Q: The target is exodeoxyribonuclease III from Pseudomonadota, and the binder is a nanobody. Both chains are numbered sequentially from their first residue.
Target sequence: MRIATWNVNSLRVRHEQVLDWLETSAPDVLALQETKLTDDQFPIVDVAEAGYCAAYSGQRAYNGVALLSRRPPTEVVTDIPQFDDPQRRILAATIEGVRVVNLYVVNGSEVGSDKYEYKLHWLGRVTEYLATELRRHRYLVVLGDFNIAPTDLDVYDPELCRERILCSTPEREALRALLNVGLEDVFRRLHPEEPGFTWWDYRSAAFRRNLGLRIDLILASHALAQRATACEVDPAPRRLPRPSDHAPVWADFDLDTSG
Starting binder sequence: QVQLVESGGGSVQAGGSLRLSCAASGNRDDLDAMGWFRQGPGKEREGVASIRLSDDIAYYTDSVKGRFTISQDNAKNTIYLQMNSLKPEDTAMYFCAGGLAYYGDDIRPSDFDYWGRGTQVTVSS

Backbone model:
């Protein structure tokens, strides 16, 4: 079972790139972030013609999340239970016996800002939700744009980035607390020494210079992580005209399909 | 749809100043970036300045750095180009552009989705 994540930085702009990637990579599940579309604008017909079911939760101009899957999603959740938040940043569904939680984590803008405090609060509430989901689902994947580089290995210049947004101690502690509910970082499990950057600023030729961060993650429950056979970053879309600033990340899981 | 209308063009002597305005209407909130481009006689359209609308980060082509300033008034859905110390080589049709996505410090026409009709700036020696 192949599960992928991609912050597309406007599905409206990147629609054709997504369809092309579905054709070439053929994932069983693709999680999208920053769709920047309302639900009535979602390209459901084009996705269906590509052979995918869709669940989506969007808003105008900002945010927005979707799950594209070969098989129909069930138990679709578009909000953190008991947390009334208008921002469209979470979408959960069950697909072929795997619980999939798609996150577009708050960027936070600048350490110490109101958006940064919102980020840390939002992560705390997501962590509570994930602990509940792990009690119900042995196979859980939590993926998306986490807007946090987990460690110094995940950053092109740890000293330059130290205690700045995406790399601050409070953000890394929040991510660690999230992992400690019972999740493993699949990429880092399979690649203990590779940086694995998933995002490069558009500015300063950062992609060509490989000045990146690993902030797009695939986290799995311990039972599911033991079945992970591959996890890779696909930088090819980052080379396209008008690319997203993020690259897709995918993982393969060896699941018993008989059961 | 986004519509962009430029104003403030005209004629000025070298060393003078002009301020261009671009009013955005329609679905302006869909834009991540706006910018100014110019096209001189027989030349390709070139980037002049760009601004990211969320936080006002701005970039300039080298030939205008220190002389031109891009800014926005979010309440009026308007961006400005303050042009100081004008030179005859600044003579061009100036175009406002809007982009659905921001692509950093390069100011390329292909990165913008909406265009105004332009306003003429003429700098006499």
């Amino acid at each position: 079972m192949r599960i992928a994540t991609w912050n597309v930085n406007s599905l409206r702009v990147r629609h054709e790139q997504v369809l092309d990637w579905l054709e070439t990579s053929a994932p069983d599940v693709l999680a999208l972030q920053e769709t920047k579309l309302t639900d009535d604008q979602f390209p459901i017909v084009d996705v269906a013609e590509a052979g995918y079911c869709a669940a989506y939760s969007g808003q105008r101009a900002y945010n927005g999340v979707a799950l594209l899957s070969r098989r129909p999603p069930t138990e679709v959740v578009t909000d953190i239970p008991q947390f009334d938040d208008p921002q469209r940043r979470i979408l959960a569904a069950t697909i072929e016996g795997v619980r999939v939680v798609n996150l577009y984590v708050v960027n936070g803008s600048e350490v110490g800002s109101d958006k940064y405090e919102y980020k840390l609060h939002w992560l705390g509430r997501v962590t509570e939700y994930l602990a509940t989901e792990l009690r119900r689902h042995r196979y859980l994947v939590v993926l998306g744009d986490f807007n946090i580089a987990p460690t110094d290995l995940d950053v092109y210049d740890p000293e330059l980035c130290r205690e700045r947004i995406l790399c601050s101690t409070p953000e890394r502690e929040a991510l660690r607390a999230l992992l400690n509910v019972g999740l493993e970082d699949v990429f880092r499990r399979l690649h203990p020494e590779e940086p694995g950057f998933t995002w490069w600023d558009y500015r300063s030729a950062a992609f060509r210079r490989n000045l990146g961060l690993r902030i797009d993650l695939i986290l799995a429950s311990h039972a599911l992580a033991q079945r992970a056979t591959a996890c890779e970053v696909d930088p090819a879309p980052r080379r396209l005209p008008r690319p997203s600033d993020h690259a897709p990340v995918w993982a393969d899981f060896d699941l018993d399909t008989s059961g | 749809q986004v519509q962009l209308v430029e104003s403030g063009g005209g004629s000025v002597q070298a060393g003078g100043s002009l301020r261009l305005s671009c009013a955005a209407s329609g679905n302006r909130d869909d834009l991540d970036a706006m910018g100014w481009f110019r096209q001189g006689p027989g030349k390709e359209r070139e980037g002049v300045a760009s601004i990211r609308l969320s936080d006002d980060i701005a970039y300039y082509t080298d030939s205008v750095k220190g002389r031109f300033t891009i800014s926005q008034d979010n309440a009026k859905n308007t961006i400005y180009l303050q042009m100081n110390s004008l030179k005859p080589e600044d003579t061009a049709m100036y175009f406002c552009a809007g982009g659905l996505a921001y692509y950093g410090d390069d100011i390329r026409p292909s990165d913008f989705d909406y265009w105004g009709r332009g306003t003429q700036v003429t700098v006499s020696s």
Every structure and every effect discussed here is computed, scored at the interface by a structure prediction model, and none has been confirmed by experiment. The first trial is p.Asp105Thr, in CDR3. What does Asp105 do before the change?

A: In the starting design, which is the first incumbent, the binder's Asp105 lies against the target's Arg203, and its side chain hydrogen-bonds to the backbone of the target's Ser204. Against that, p.Asp105Thr is expected to hurt badly, so the incumbent stays. The model settles on no reliable placement for Thr105, so its new contacts can't be read. A likely factor is the loss of a negative charge beside a positive arginine.

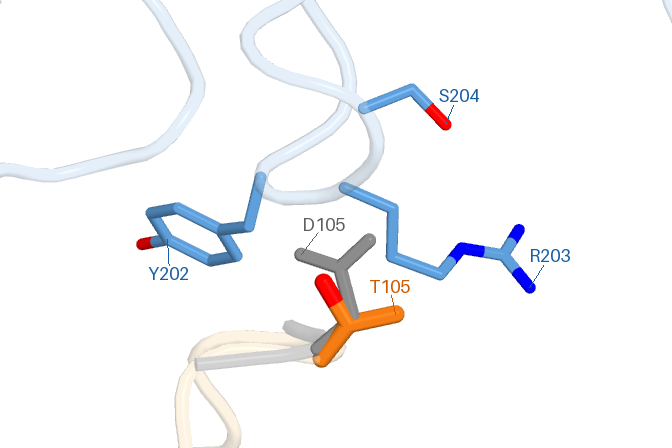
Close-up of p.Asp105Thr, with the old side chain in gray, the new one in orange, and the target's Tyr202, Arg203 and Ser204 in blue. These views use one predicted model apiece and draw its polar contacts as dashes; a bond that most other predictions lack is treated as absent in the text.

Q: Next is p.Ala101Ser, also in CDR3. What is Ala101 touching?

A: Very little: it only grazes the target's Arg14. The mutation is expected to help, and the design with Ser101 becomes the incumbent. Ser101 now hydrogen-bonds to Arg14 and to the backbone of the target's Asn9, while the neighboring Tyr102 of the binder comes to rest on the target's Arg203. The probable reason is polarity: serine's hydroxyl can hydrogen-bond, and alanine's methyl cannot.

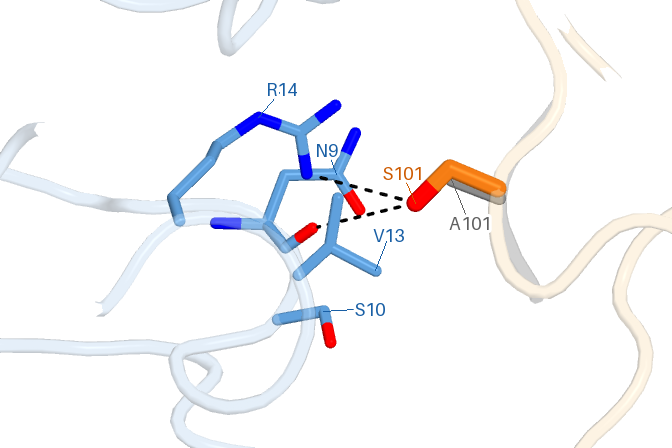
Close-up of p.Ala101Ser with the target's Asn9, Ser10, Val13 and Arg14.

Q: With Ser101 in place, the following trial moves to CDR1: p.Asn27Lys. What is Asn27's job?

A: It hydrogen-bonds to the target's Arg60. Replacing it with lysine is expected to hurt, and the incumbent is kept. Lys27 makes only glancing contact with the target's Gln41 and Arg60. Elsewhere, the backbone of the binder's Asp111 picks up a hydrogen bond to the target's Arg242, but the prediction is still worse overall. Lysine and arginine are both positive, so repulsion probably contributes.

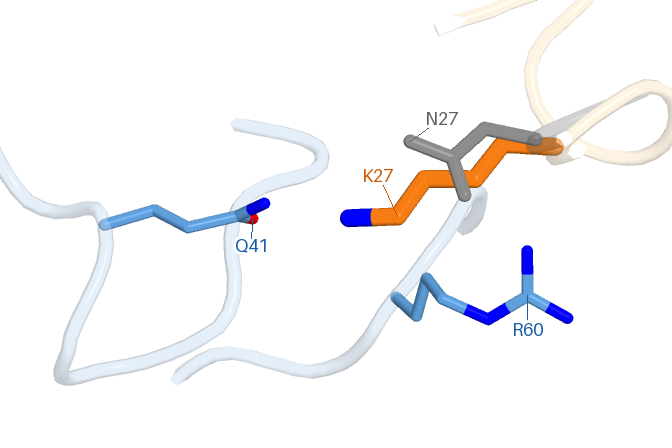
Close-up of p.Asn27Lys with the target's Gln41 and Arg60.

Q: The next mutation is p.Asp32Glu, again in CDR1. It keeps the charge and lengthens the side chain. What does Asp32 pair with?

A: It forms a salt bridge with the target's Lys36. The mutation is expected to make almost no difference, so the incumbent is unchanged. Glu32 forms the same salt bridge, which suggests that the negative charge matters here more than the exact length of the side chain.

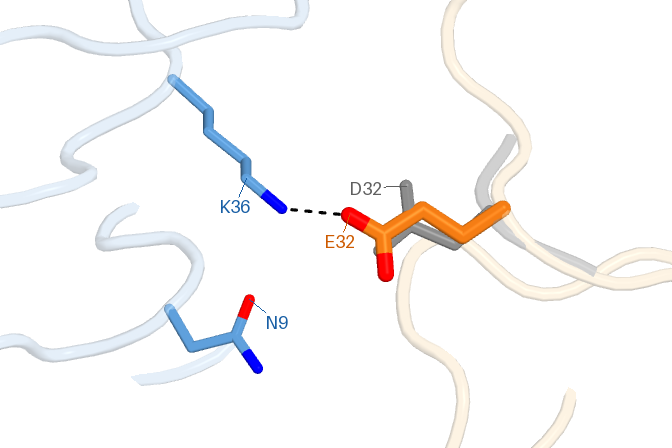
Close-up of p.Asp32Glu with the target's Asn9 and Lys36.

Q: Now back to position 101, with p.Ser101Asp. The serine hydrogen-bonds to the target's Arg14 and to the backbone of Asn9. How does an aspartate compare?

A: It is expected to hurt badly, and Ser101 remains in the incumbent. The model gives no dependable position for Asp101, so the contacts don't explain the drop. Charge alone would have suggested a good match with Arg14, which makes this a useful caution: an acid near an arginine is not automatically an improvement.

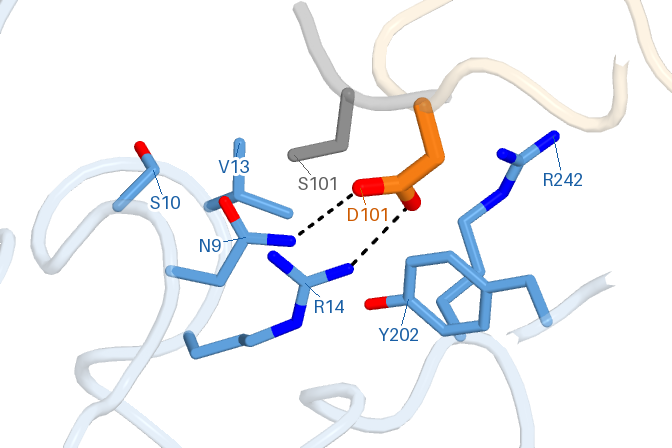
Close-up of p.Ser101Asp with the target's Asn9, Ser10, Val13, Arg14, Tyr202 and Arg242.

Q: The next trial is in CDR2: p.Tyr59Asp. What surrounds Tyr59?

A: Its ring lies against the target's Arg203, and the binder's own Arg52 sits close to that same arginine, like charge near like. The mutation is expected to help, and the design carrying both Ser101 and Asp59 becomes the incumbent. Asp59 forms a salt bridge with Arg203. The binder's Tyr102 also gains a hydrogen bond to Arg203, Asp105 now lies against it, and Arg52 is no longer close by. A negative charge probably suits this positive residue better than a neutral ring does.

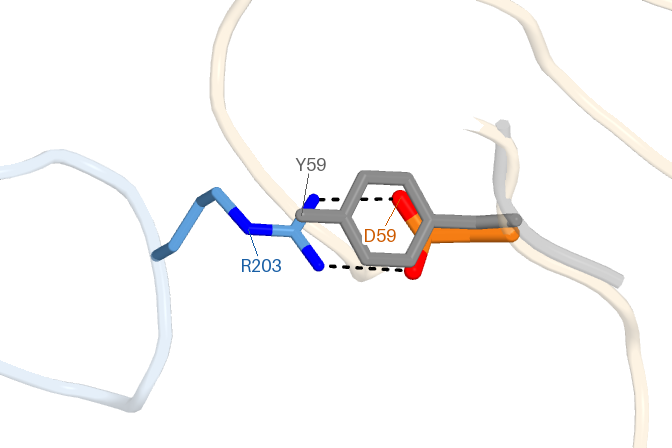
Close-up of p.Tyr59Asp with the target's Arg203.

Q: From that incumbent, p.Ser110Trp puts a large aromatic side chain into CDR3. What does Ser110 contribute?

A: Only a marginal touch on the target's Arg242. The swap is expected to leave things about as they were, and the incumbent stands. Trp110 does no more than brush Arg242 as well, while the binder's Tyr103 loses its packing against the target's Arg14. The added bulk seems to find little of the target to cover.

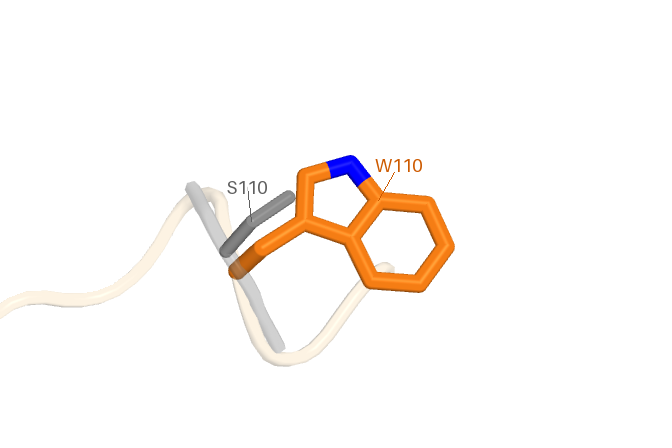
Close-up of p.Ser110Trp, with no target residue close enough to be drawn.

Q: The same position is then given a charge: p.Ser110Glu. Does the starting point differ?

A: No, it is the same serine with the same faint contact to the target's Arg242. This mutation, too, is expected to change next to nothing, and the incumbent holds. Glu110 still just skims Arg242 and forms no salt bridge, so an opposite charge appears to be of little use where the side chain doesn't properly engage.

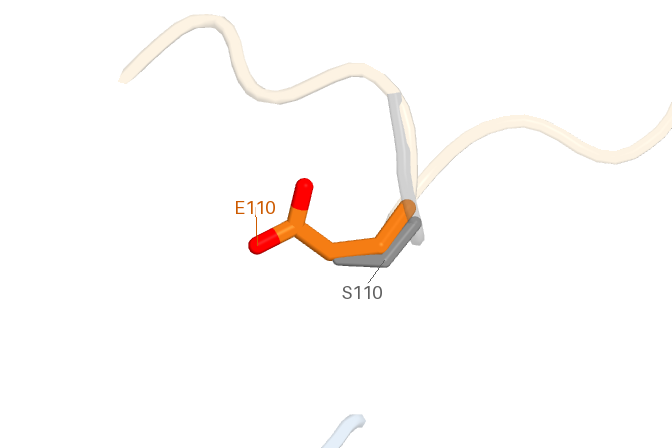
Close-up of p.Ser110Glu, with no target residue close enough to be drawn.

Q: Further along CDR3 comes p.Tyr114Asn. What does Tyr114 hold?

A: A hydrogen bond to the target's Arg12. The mutation is expected to be roughly neutral, and the incumbent carries on with Tyr114. Asn114 keeps no steady contact with the target, so a hydrogen bond disappears at little predicted cost. Perhaps that bond adds little, since the binder's Asp30 and Leu100 also engage Arg12.

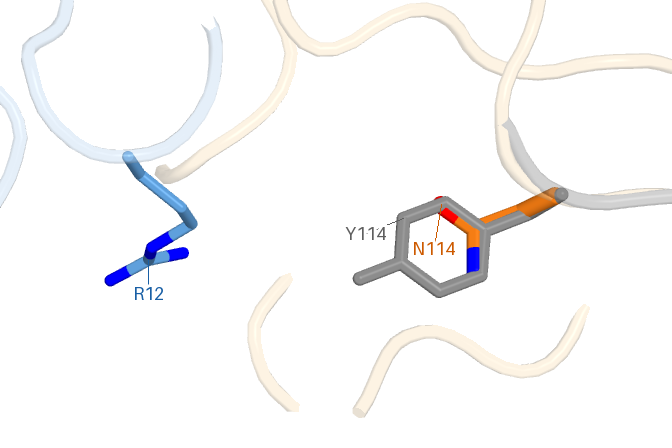
Close-up of p.Tyr114Asn with the target's Arg12.

Q: Then p.Tyr102Ala, which cuts a CDR3 tyrosine back to a methyl group. What is at stake?

A: Tyr102 both packs against the target's Arg203 and hydrogen-bonds to it. Removing the ring and hydroxyl together is expected to hurt badly, so the incumbent keeps its tyrosine. Ala102 rests on the target's Tyr202 instead, and the binder's Tyr103 loses its packing on Arg14. Alanine is probably too small and too nonpolar to replace what Tyr102 gives Arg203.

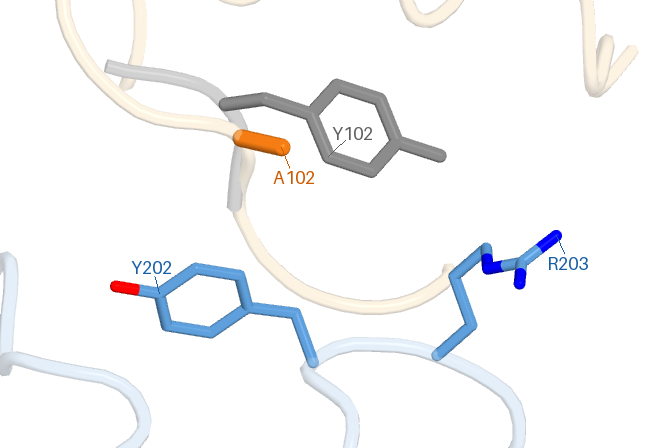
Close-up of p.Tyr102Ala with the target's Tyr202 and Arg203.

Q: The next trial is p.Asp29Met, in CDR1. What does Asp29 touch?

A: It barely meets the target's Ala61. The mutation is expected to have no real effect, and the incumbent is retained. Met29 does pack against the target's Arg60, yet the prediction hardly moves. One plausible reading is that a flexible, uncharged side chain offers an arginine little beyond surface contact.

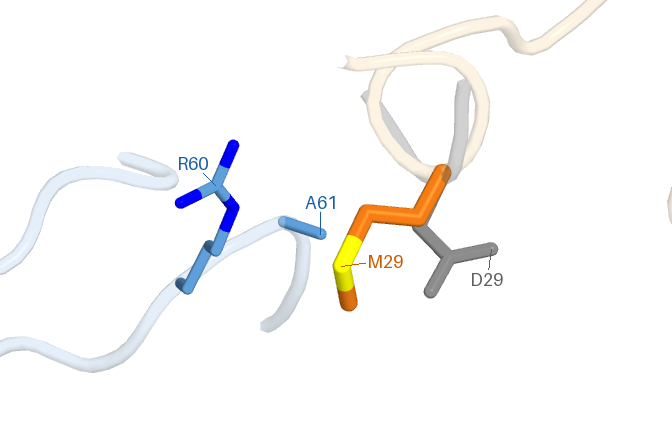
Close-up of p.Asp29Met with the target's Arg60 and Ala61.

Q: p.Tyr103Trp trades one aromatic side chain for a larger one in CDR3. What does Tyr103 do?

A: It hydrogen-bonds to the target's Arg14 and Arg242, and packs against both of them as well as Tyr202 and Pro243. The mutation is expected to hurt badly, leaving the incumbent as it was. Trp103 keeps all the packing but neither hydrogen bond. Nearby, the binder's Leu100 comes away from the target's Arg12 and Val13, and Tyr102 loses its hydrogen bond to Arg203. Tryptophan's greater size may be what disturbs these neighbors.

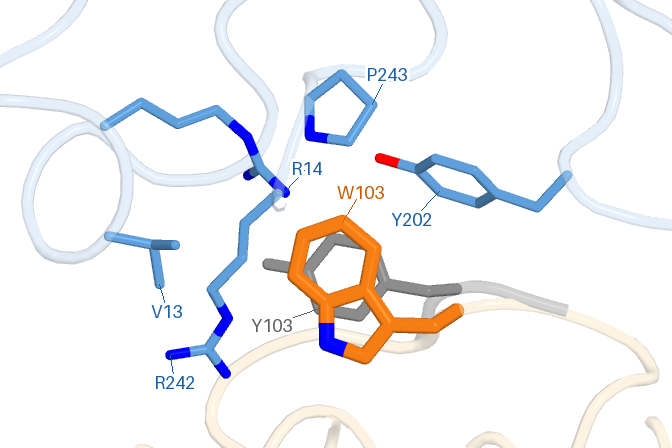
Close-up of p.Tyr103Trp with the target's Val13, Arg14, Tyr202, Arg242 and Pro243.

Q: Position 102 is tried again with p.Tyr102Phe, which removes only the hydroxyl. What does this isolate?

A: It separates Tyr102's hydrogen bond to the target's Arg203 from its packing there. The mutation is expected to hurt, though less than alanine did, and the incumbent is kept. Phe102 still packs on Arg203 but can't hydrogen-bond, and a new hydrogen bond from the binder's Asp105 to the backbone of the target's Ala205 doesn't make up for it. Ring and hydroxyl both seem to count.

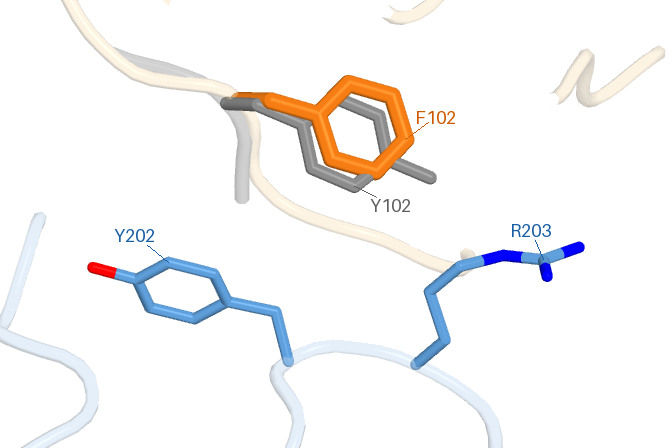
Close-up of p.Tyr102Phe with the target's Tyr202 and Arg203.

Q: And p.Asp111Tyr, in CDR3?

A: Asp111 makes slight contact with the target's Arg242. The mutation is expected to make no appreciable difference, so the incumbent remains. Tyr111 touches Arg242 and Pro241 just as lightly, so the larger ring apparently gains no real hold.

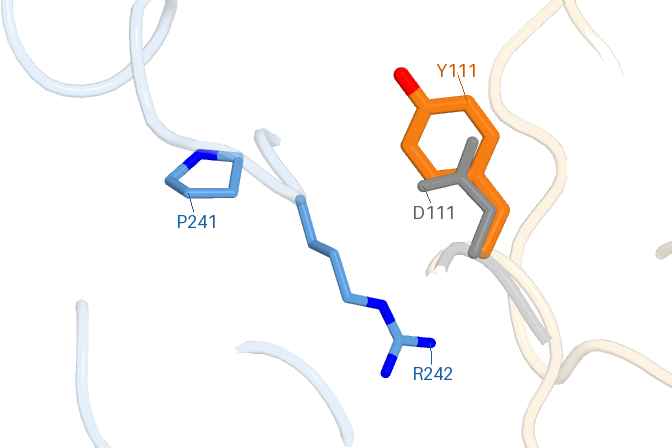
Close-up of p.Asp111Tyr with the target's Pro241 and Arg242.

Q: Which design stands at the end, and what does this target want from a binder?

A: The best design carries p.Ala101Ser and p.Tyr59Asp, and is expected to be far better than the starting one.
Final binder sequence: QVQLVESGGGSVQAGGSLRLSCAASGNRDDLDAMGWFRQGPGKEREGVASIRLSDDIADYTDSVKGRFTISQDNAKNTIYLQMNSLKPEDTAMYFCAGGLSYYGDDIRPSDFDYWGRGTQVTVSS

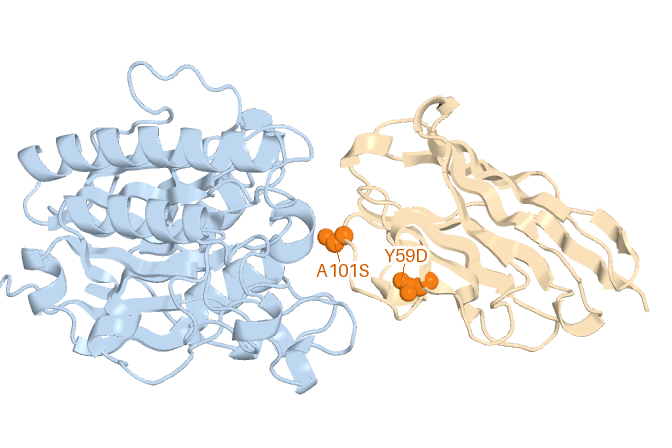
The whole final complex, with the target in pale blue, the binder in pale orange, and the side chains that differ from the start as orange spheres.

The modelled target surface is rich in arginine, and the predictions favor answering it with well-placed acids and tyrosines. Around Arg203, they favor aspartate at 59 and 105 and tyrosine at 102, where both ring and hydroxyl appear useful. Near Arg14, they favor a small hydroxyl side chain at 101 and tyrosine at 103. In CDR1, a polar, uncharged Asn27 suits Arg60 better than lysine does, and either acid at 32 can pair with Lys36. Asp30, Leu100 and Asp113 also make contacts in the final model, with Arg12 and Arg60, with Arg12 and Val13, and with Arg242 respectively, but no trial tests them.

What to avoid is adding positive charge beside these arginines, trimming Tyr102, or enlarging Tyr103. Nor should acids be added indiscriminately: aspartate at 101 is predicted to be harmful, and glutamate at 110 to do nothing. Positions 29, 110, 111 and 114 tolerate the changes tried, so they offer freedom more than predicted gain.